# A nanobody against an anti-sigma factor antagonist

Our target is an anti-sigma factor antagonist from Rhodospirillales.

Target sequence: MDFKTTNTGDATEVGMTGRLEFTDHDRLRDIVELLETPGMRRFIIEMSGLEFIDSAGLGMLLILQEEAETRNIKMIVRCPPGDVRRSIDLARLGEILTLEA

Starting nanobody, numbered sequentially along the chain: QVQLVESGGGLVQAGGSLRLSCAVSGRTFGLLSVGWFRQAPGKEREFVAGITWDGSSTYVADSAKGRFTISRDNAKNSVYLQMDSLKPEDTALYYCAAAYLLPLSLISLERGYPYWGQGTQVTVSS

In silico complex, binder last:
């Protein structure tokens, strides 16, 4: 999985591409470090470029949610219809994550 | 916040039994796979046993197979390690660790666990 960061006002957007899998621990740590940015109030995970996610990848979204909550940052997951969105829905993560299309 | 607290450690004679408990805080317990690890003085931390978030699968390390049993109680937000037929070699600091949706194929991999308890000491005397 590769990612690009865009900052706009008090929001940071992380655009993900490729595959989000267990081997992405170091990249996940890099994304978590972005939450230390002063003044951030919104954290947006843009998944439209992501081709694949497994259960470990879904767990990483939950880690990001936890880390954002600890810092009083609102995390939003943008995920259009497709295989990745179906995986999120099958795991019923919409009860925990804030999902947008 | 996910926080883990181990309890149930202590001093026991060889051949005895202990039950370790891992109490997990937060509303997301049902999404957490849990593993037990241990570290003896001068040794690397090693996997002992793990249970998937849905309780459908468990895995026990060869050194503990047949003697240790892992279980979970979702009503009490707790995971248990029943340790029977204890040996002096089981003397270690025992940690519980948790990870969201960690599958059984990865349950023994220490690096897969972001959340750790403080550990509980188990000492087995001859």
């Amino acid at each position: 999985m590769d990612f690009k960061t865009t900052n706009t006002g008090d929001a940071t957007e992380v655009g993900m591409t490729g595959r989000l899998e267990f081997t992405d621990h170091d990249r996940l740590r890099d994304i978590v470090e972005l939450l230390e940015t002063p003044g951030m109030r919104r954290f947006i995970i843009e998944m439209s470029g992501l081709e694949f996610i497994d259960s470990a990848g879904l767990g990483m979204l939950l880690i990001l949610q936890e880390e954002a909550e600890t810092r009083n940052i609102k995390m939003i997951v943008r995920c259009p219809p497709g295989d990745v969105r179906r995986s999120i829905d099958l795991a019923r993560l919409g009860e925990i994550l804030t999902l947008e299309a | 916040q996910v926080q883990l607290v181990e309890s149930g450690g202590g001093l026991v004679q060889a051949g005895g039994s202990l039950r370790l408990s891992c109490a997990v805080s937060g509303r997301t317990f049902g999404l957490l796979s849990v593993g037990w690890f241990r570290q003896a003085p001068g040794k690397e931390r090693e996997f002992v046993a793990g249970i998937t978030w849905d309780g459908s699968s468990t895995y026990v390390a060869d050194s503990a197979k047949g003697r240790f049993t892992i279980s979970r109680d979702n009503a009490k937000n707790s995971v248990y390690l029943q340790m029977d037929s204890l040996k002096p070699e089981d003397t270690a600091l025992y940690y519980c660790a948790a990870a969201y949706l960690l599958p059984l194929s990865l349950i023994s991999l220490e690096r897969g666990y972001p959340y750790w308890g403080q550990g509980t000491q188990v000492t087995v005397s001859s």

Every structure and binding effect here is a computer prediction, and none is measured.

## CDR1 and CDR3 together

We begin with a candidate carrying L31F, Y100N and G112S, which is predicted to underperform the starting design. In CDR1, F31 settles against the target's L62, R92, L93 and I96, where leucine made only glancing contact. In CDR3, N100 keeps the tyrosine's contacts with target G59 and L62, and S112, like the glycine, only brushes target F22. But the binder's L102 and P114 lose their hold on target F22 and I63. We cannot blame any one replacement, and we keep none.

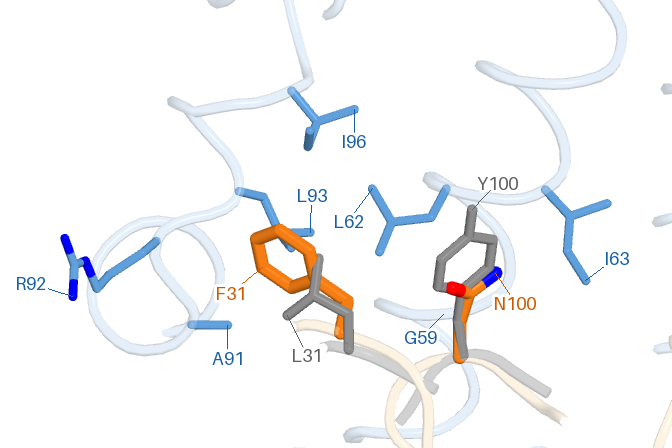
Y100N and L31F near target G59, L62, R92 and I96, with old side chains gray, new ones orange and target residues blue. The close-ups each come from a single predicted structure, whose polar contacts are dashed; a bond that most other predictions lack is treated as absent in the text.

Now take T28I, Y100G and L109I, and the computed verdict is beneficial. I28, in CDR1, rests against target E66, whereas threonine only grazed target I96. Position 100 gives up its ring, the binder's neighboring L101 gains contact with target G59, and I109 stays on target F22. Perhaps glycine lets CDR3 settle better, though the credit belongs to the set. This becomes our working design.

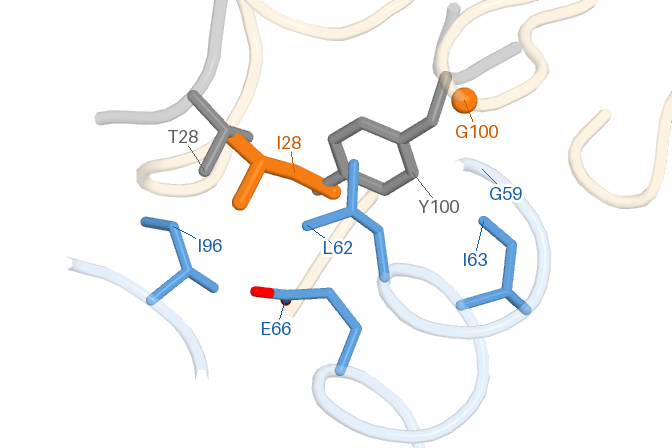
Y100G and T28I near target G59, L62, I63, E66 and I96.

With L106I in CDR3, we expect as good a binder as the working design. Both isomers lie against target F22, so the branching seems to matter little. The leucine stays.

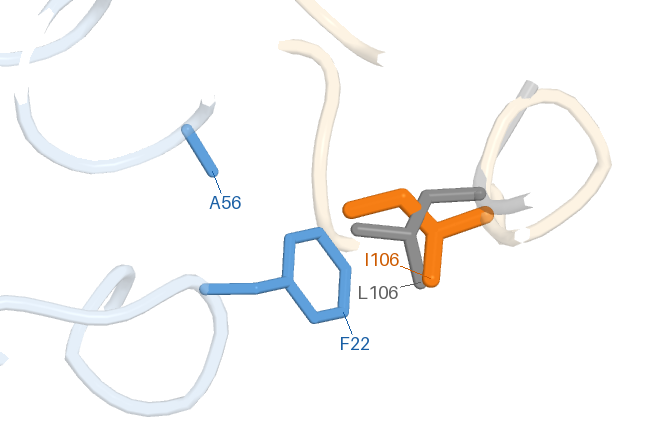
L106I near target F22 and A56.

The combination R27Y, L102M and R111K appears, in the prediction, to compromise binding severely. In CDR1, Y27 touches target E66, E69 and I96, but trades arginine's salt bridge to E69 for a hydrogen bond. In CDR3, M102 still meets target F22, while K111 keeps target H25 and loses a backbone hydrogen bond with target R29. Either polar loss could matter, and we drop the set.

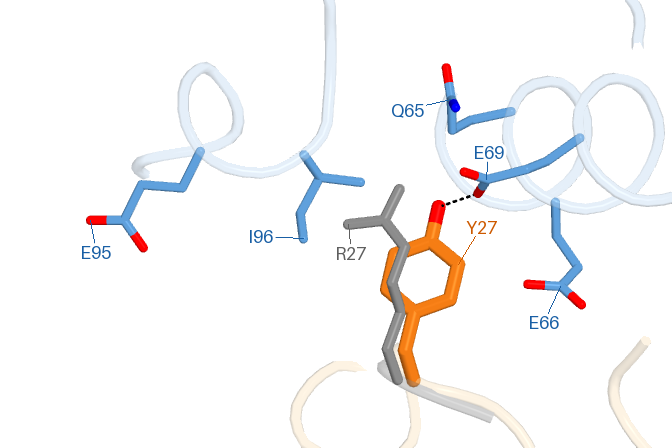
R27Y near target E66, E69 and I96.

## The middle of CDR3, and CDR2

L101A is predicted to underperform the working design by a wide margin. The leucine lies against target L58, G59 and L62 and makes a backbone hydrogen bond with target S55. With alanine, no reliable bound arrangement emerges. That suggests the leucine is an anchor, and we retain it.

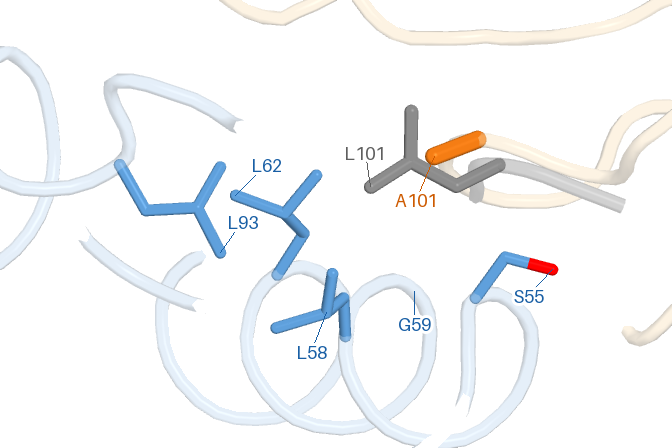
L101A near target S55, L58, G59 and L62.

For T52S, the modelled verdict is inconsequential. Neither residue at this CDR2 position makes lasting contact with the target, so the missing methyl group has little to disturb. We keep threonine.

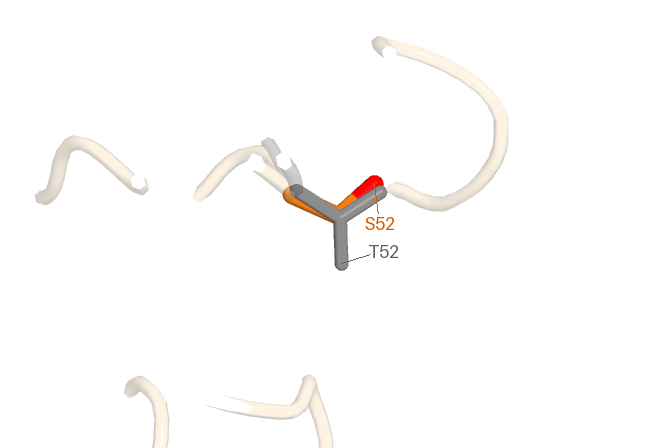
T52S, with no target residue close enough to draw.

G100S gives what is predicted to be a much worse binder than the working design. Glycine only skims target S55, A56, G59 and I63, while serine presses against G59 and L62. So why should more contact hurt? The loop may favor the close approach or backbone shape that glycine permits, although the starting design did accommodate tyrosine. Glycine stays.

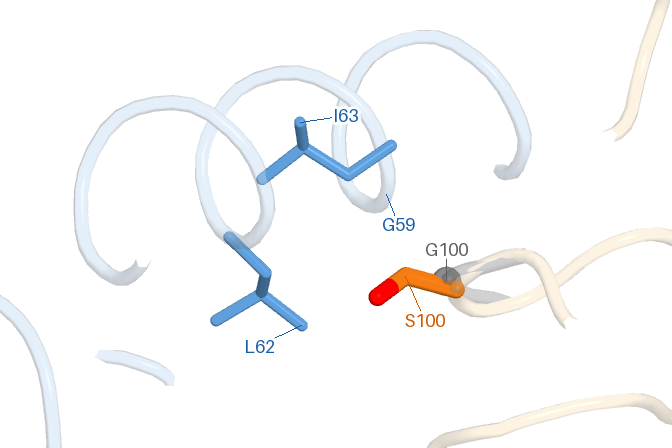
G100S near target G59, L62 and I63.

L106Y appears to boost predicted binding. The partner is target F22 both before and after, so the contacts alone do not explain it. Plausibly an aromatic ring suits that phenylalanine better than leucine or isoleucine does. Y106 joins the working design.

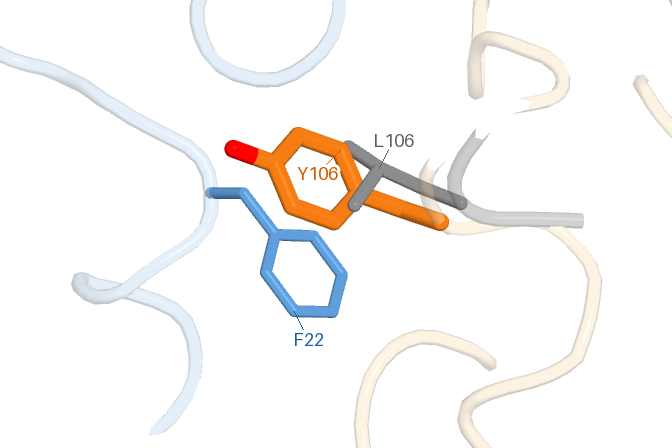
L106Y beside target F22.

## CDR1 and the F22 patch

Back in CDR1, L31T is computed to underperform the working design. Both residues touch target L62, and the binder's Q1 even gains a backbone hydrogen bond with target E66. The contacts give no clear cause, though short, polar threonine may cover L62 less well. We pass on it.

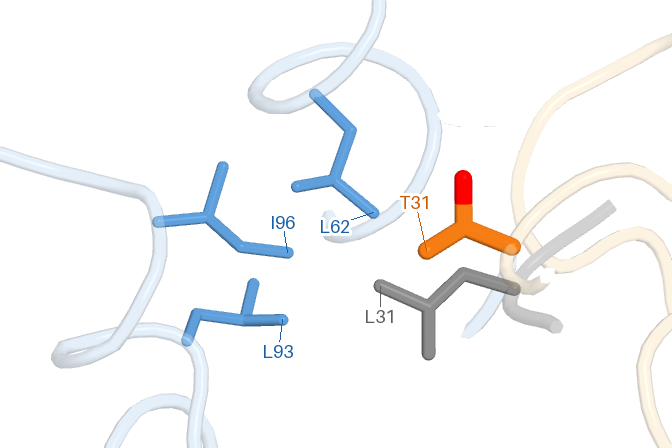
L31T near target L62, L93 and I96.

For I109Y in CDR3, the predicted effect is inconsequential. Tyrosine meets target F22 just as isoleucine does. So the ring that helps at binder position 106 brings no evident gain here, and I109 remains.

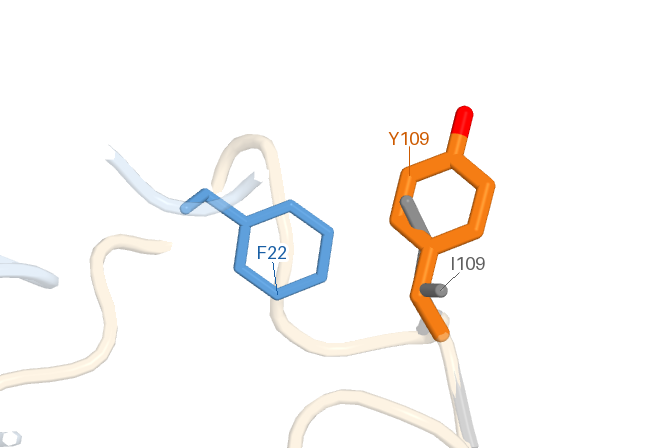
I109Y beside target F22.

With R27K, I28K and P114M, we expect a far worse binder than the working design. In CDR1, K27 loses arginine's salt bridge with target E69, while K28 replaces isoleucine's packing with salt bridges to target E66 and E69. In CDR3, M114 keeps target I63 and adds target R29. Notice that new charge pairs do not rescue the candidate. Losing R27, I28 or the stiffness of proline could each be costly, and all three stay.

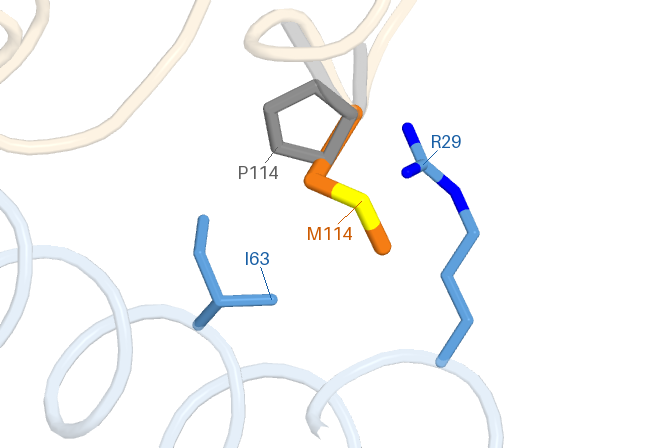
P114M near target R29 and I63.

L31R appears, by computation, to boost binding. Arginine preserves leucine's contact with target L62 and adds target I96. It also hydrogen-bonds to the backbone of target A91 and R92 and forms a salt bridge with target E95. The likely advantage is a long stem that covers hydrophobic surface while the charged tip reaches polar partners, beyond what leucine or threonine can do. We carry R31 forward.

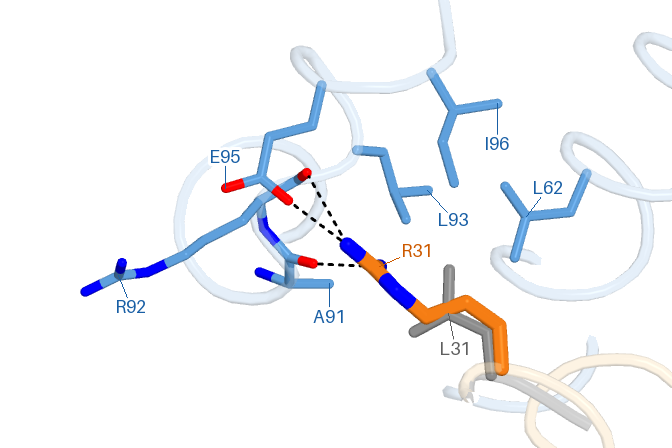
L31R near target L62, A91, R92, E95 and I96.

I28V is predicted to underperform this new working design. Isoleucine lies against target E66, but valine, one carbon shorter, hardly reaches it. Even a glutamate offers carbon atoms to pack against, and the extra length seems useful. I28 stays.

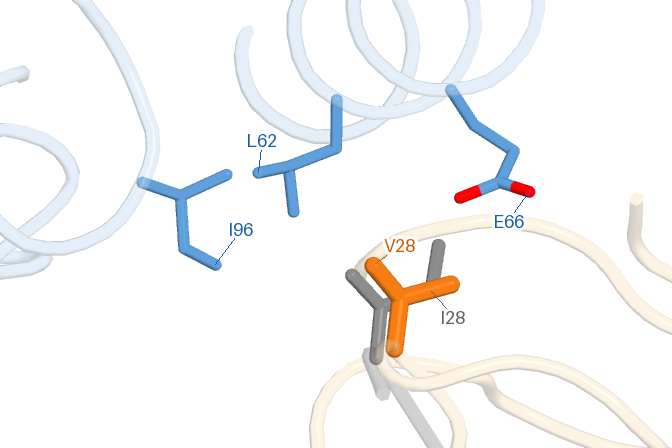
I28V near target L62, E66 and I96.

## The loops against the target's helices

For R31L, G100Y and R111S together, the computed verdict is detrimental. L31 gives up arginine's polar links to target A91, R92 and E95. Y100 gains contact with target G59, L62 and E66, including a hydrogen bond to E66, but the binder's L101 loses L62. S111 hydrogen-bonds to target H25, yet forfeits a salt bridge with target D26 and the backbone bond with target R29. Undoing L31R probably contributes, since we have seen that position changed alone. We keep none of these.

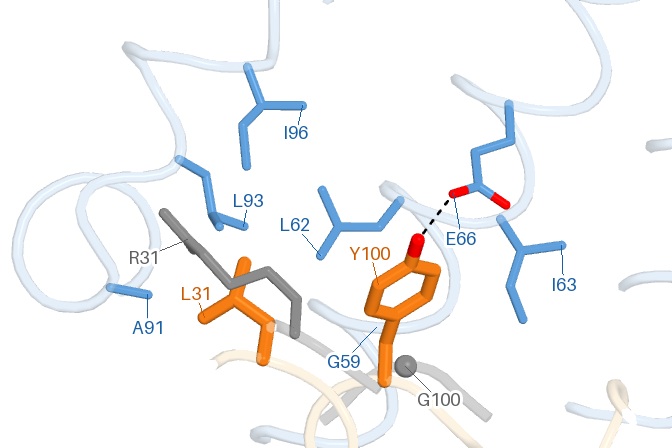
R31L and G100Y near target G59, L62, E66, A91 and I96.

Y115F, at the end of CDR3, is modelled as a worse binder than the working design. The ring still rests on target I63, but the hydrogen bond to target E67 disappears along with the hydroxyl. That bond is the likely difference, and tyrosine stays.

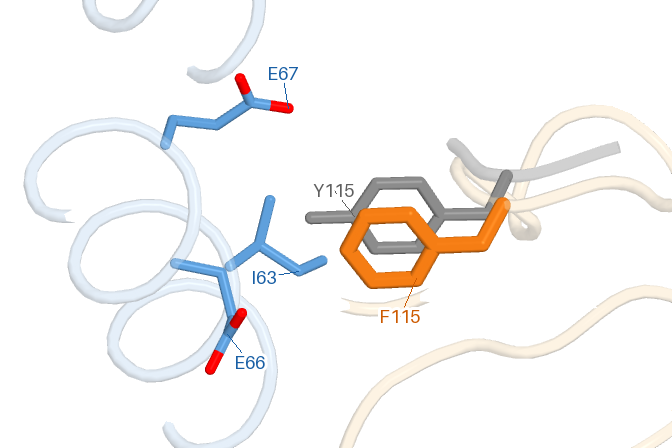
Y115F near target I63, E66 and E67.

We return to L101A, now with Y106 and R31 in place, and it appears to compromise predicted binding severely. Alanine only brushes target S55, A56 and G59, losing leucine's packing and its backbone hydrogen bond with S55. The gains elsewhere evidently cannot cover for it, so leucine remains.

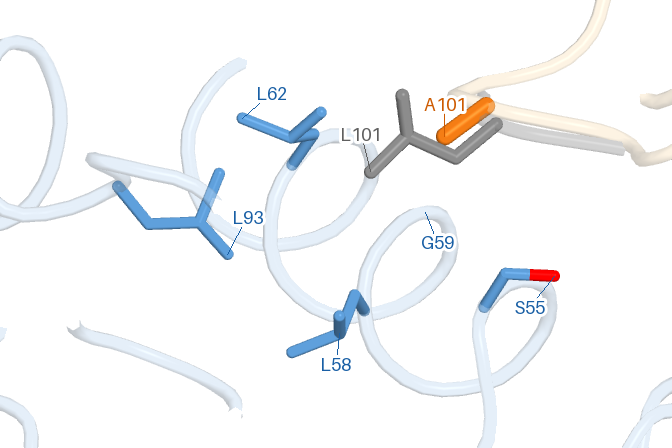
L101A near target S55, L58, G59 and L62.

L101K is predicted to fall far short of the working design, with no dependable binding arrangement. Lysine has length, but would presumably bring a charge into the hydrophobic patch at target L58 and L62. With alanine apparently too small, the position seems to need nonpolar bulk. We keep L101.

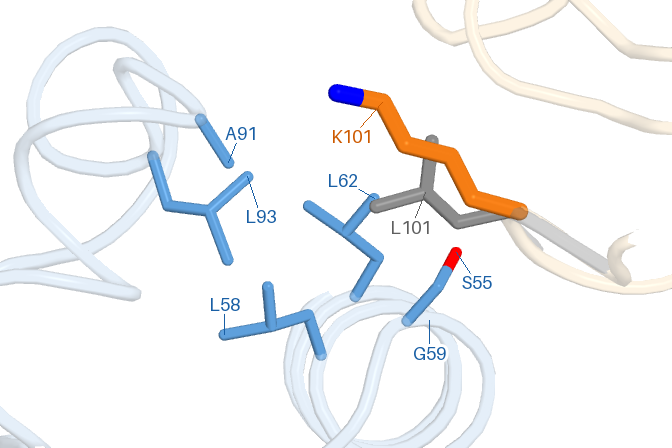
L101K, laid onto the working design's pose, near target S55, L58, G59 and L62.

## The best design and what this target wants

The overall best is the candidate that introduces L31R. It carries T28I, L31R, Y100G, L106Y and L109I, and is predicted to bind far better than the start, with a confidently modelled interface.

Its sequence is: QVQLVESGGGLVQAGGSLRLSCAVSGRIFGRLSVGWFRQAPGKEREFVAGITWDGSSTYVADSAKGRFTISRDNAKNSVYLQMDSLKPEDTALYYCAAAGLLPLSYISIERGYPYWGQGTQVTVSS

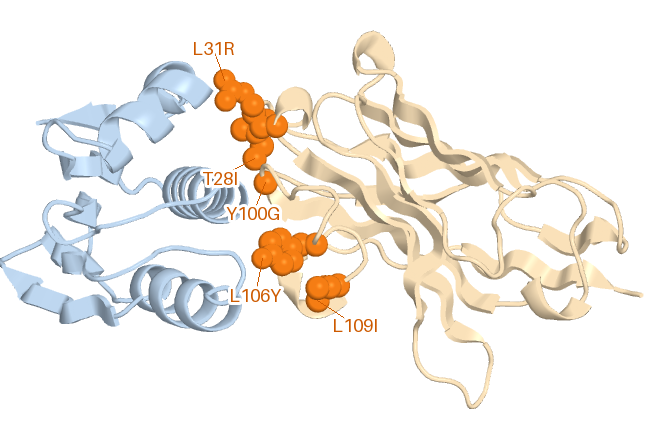
The whole final complex, with the target pale blue, the binder pale orange and side chains that differ from the start as orange spheres.

At the center, the predictions favor leucine at binder position 101, against target L58, G59 and L62, with glycine beside it at 100. Target F22 gathers the binder's L102, Y106 and I109. Tyrosine is preferred at 106, while 109 accepts isoleucine or tyrosine alike.

Around that core, the predictions favor side chains that combine packing with reach or a polar tip: the binder's R31 for target L62, I96 and E95, its I28 for target E66, and its Y115 for target I63 and E67. The binder's R27 and R111 pair with target E69 and D26, and its P114 rests on target I63. These three look worth keeping, though each is replaced only alongside other changes.

What the predictions disfavor in the binder is alanine or lysine at 101, serine at 100, shorter side chains at 28 and 31, and losing the hydroxyl at 115. They also caution against assuming that added contacts make a better design.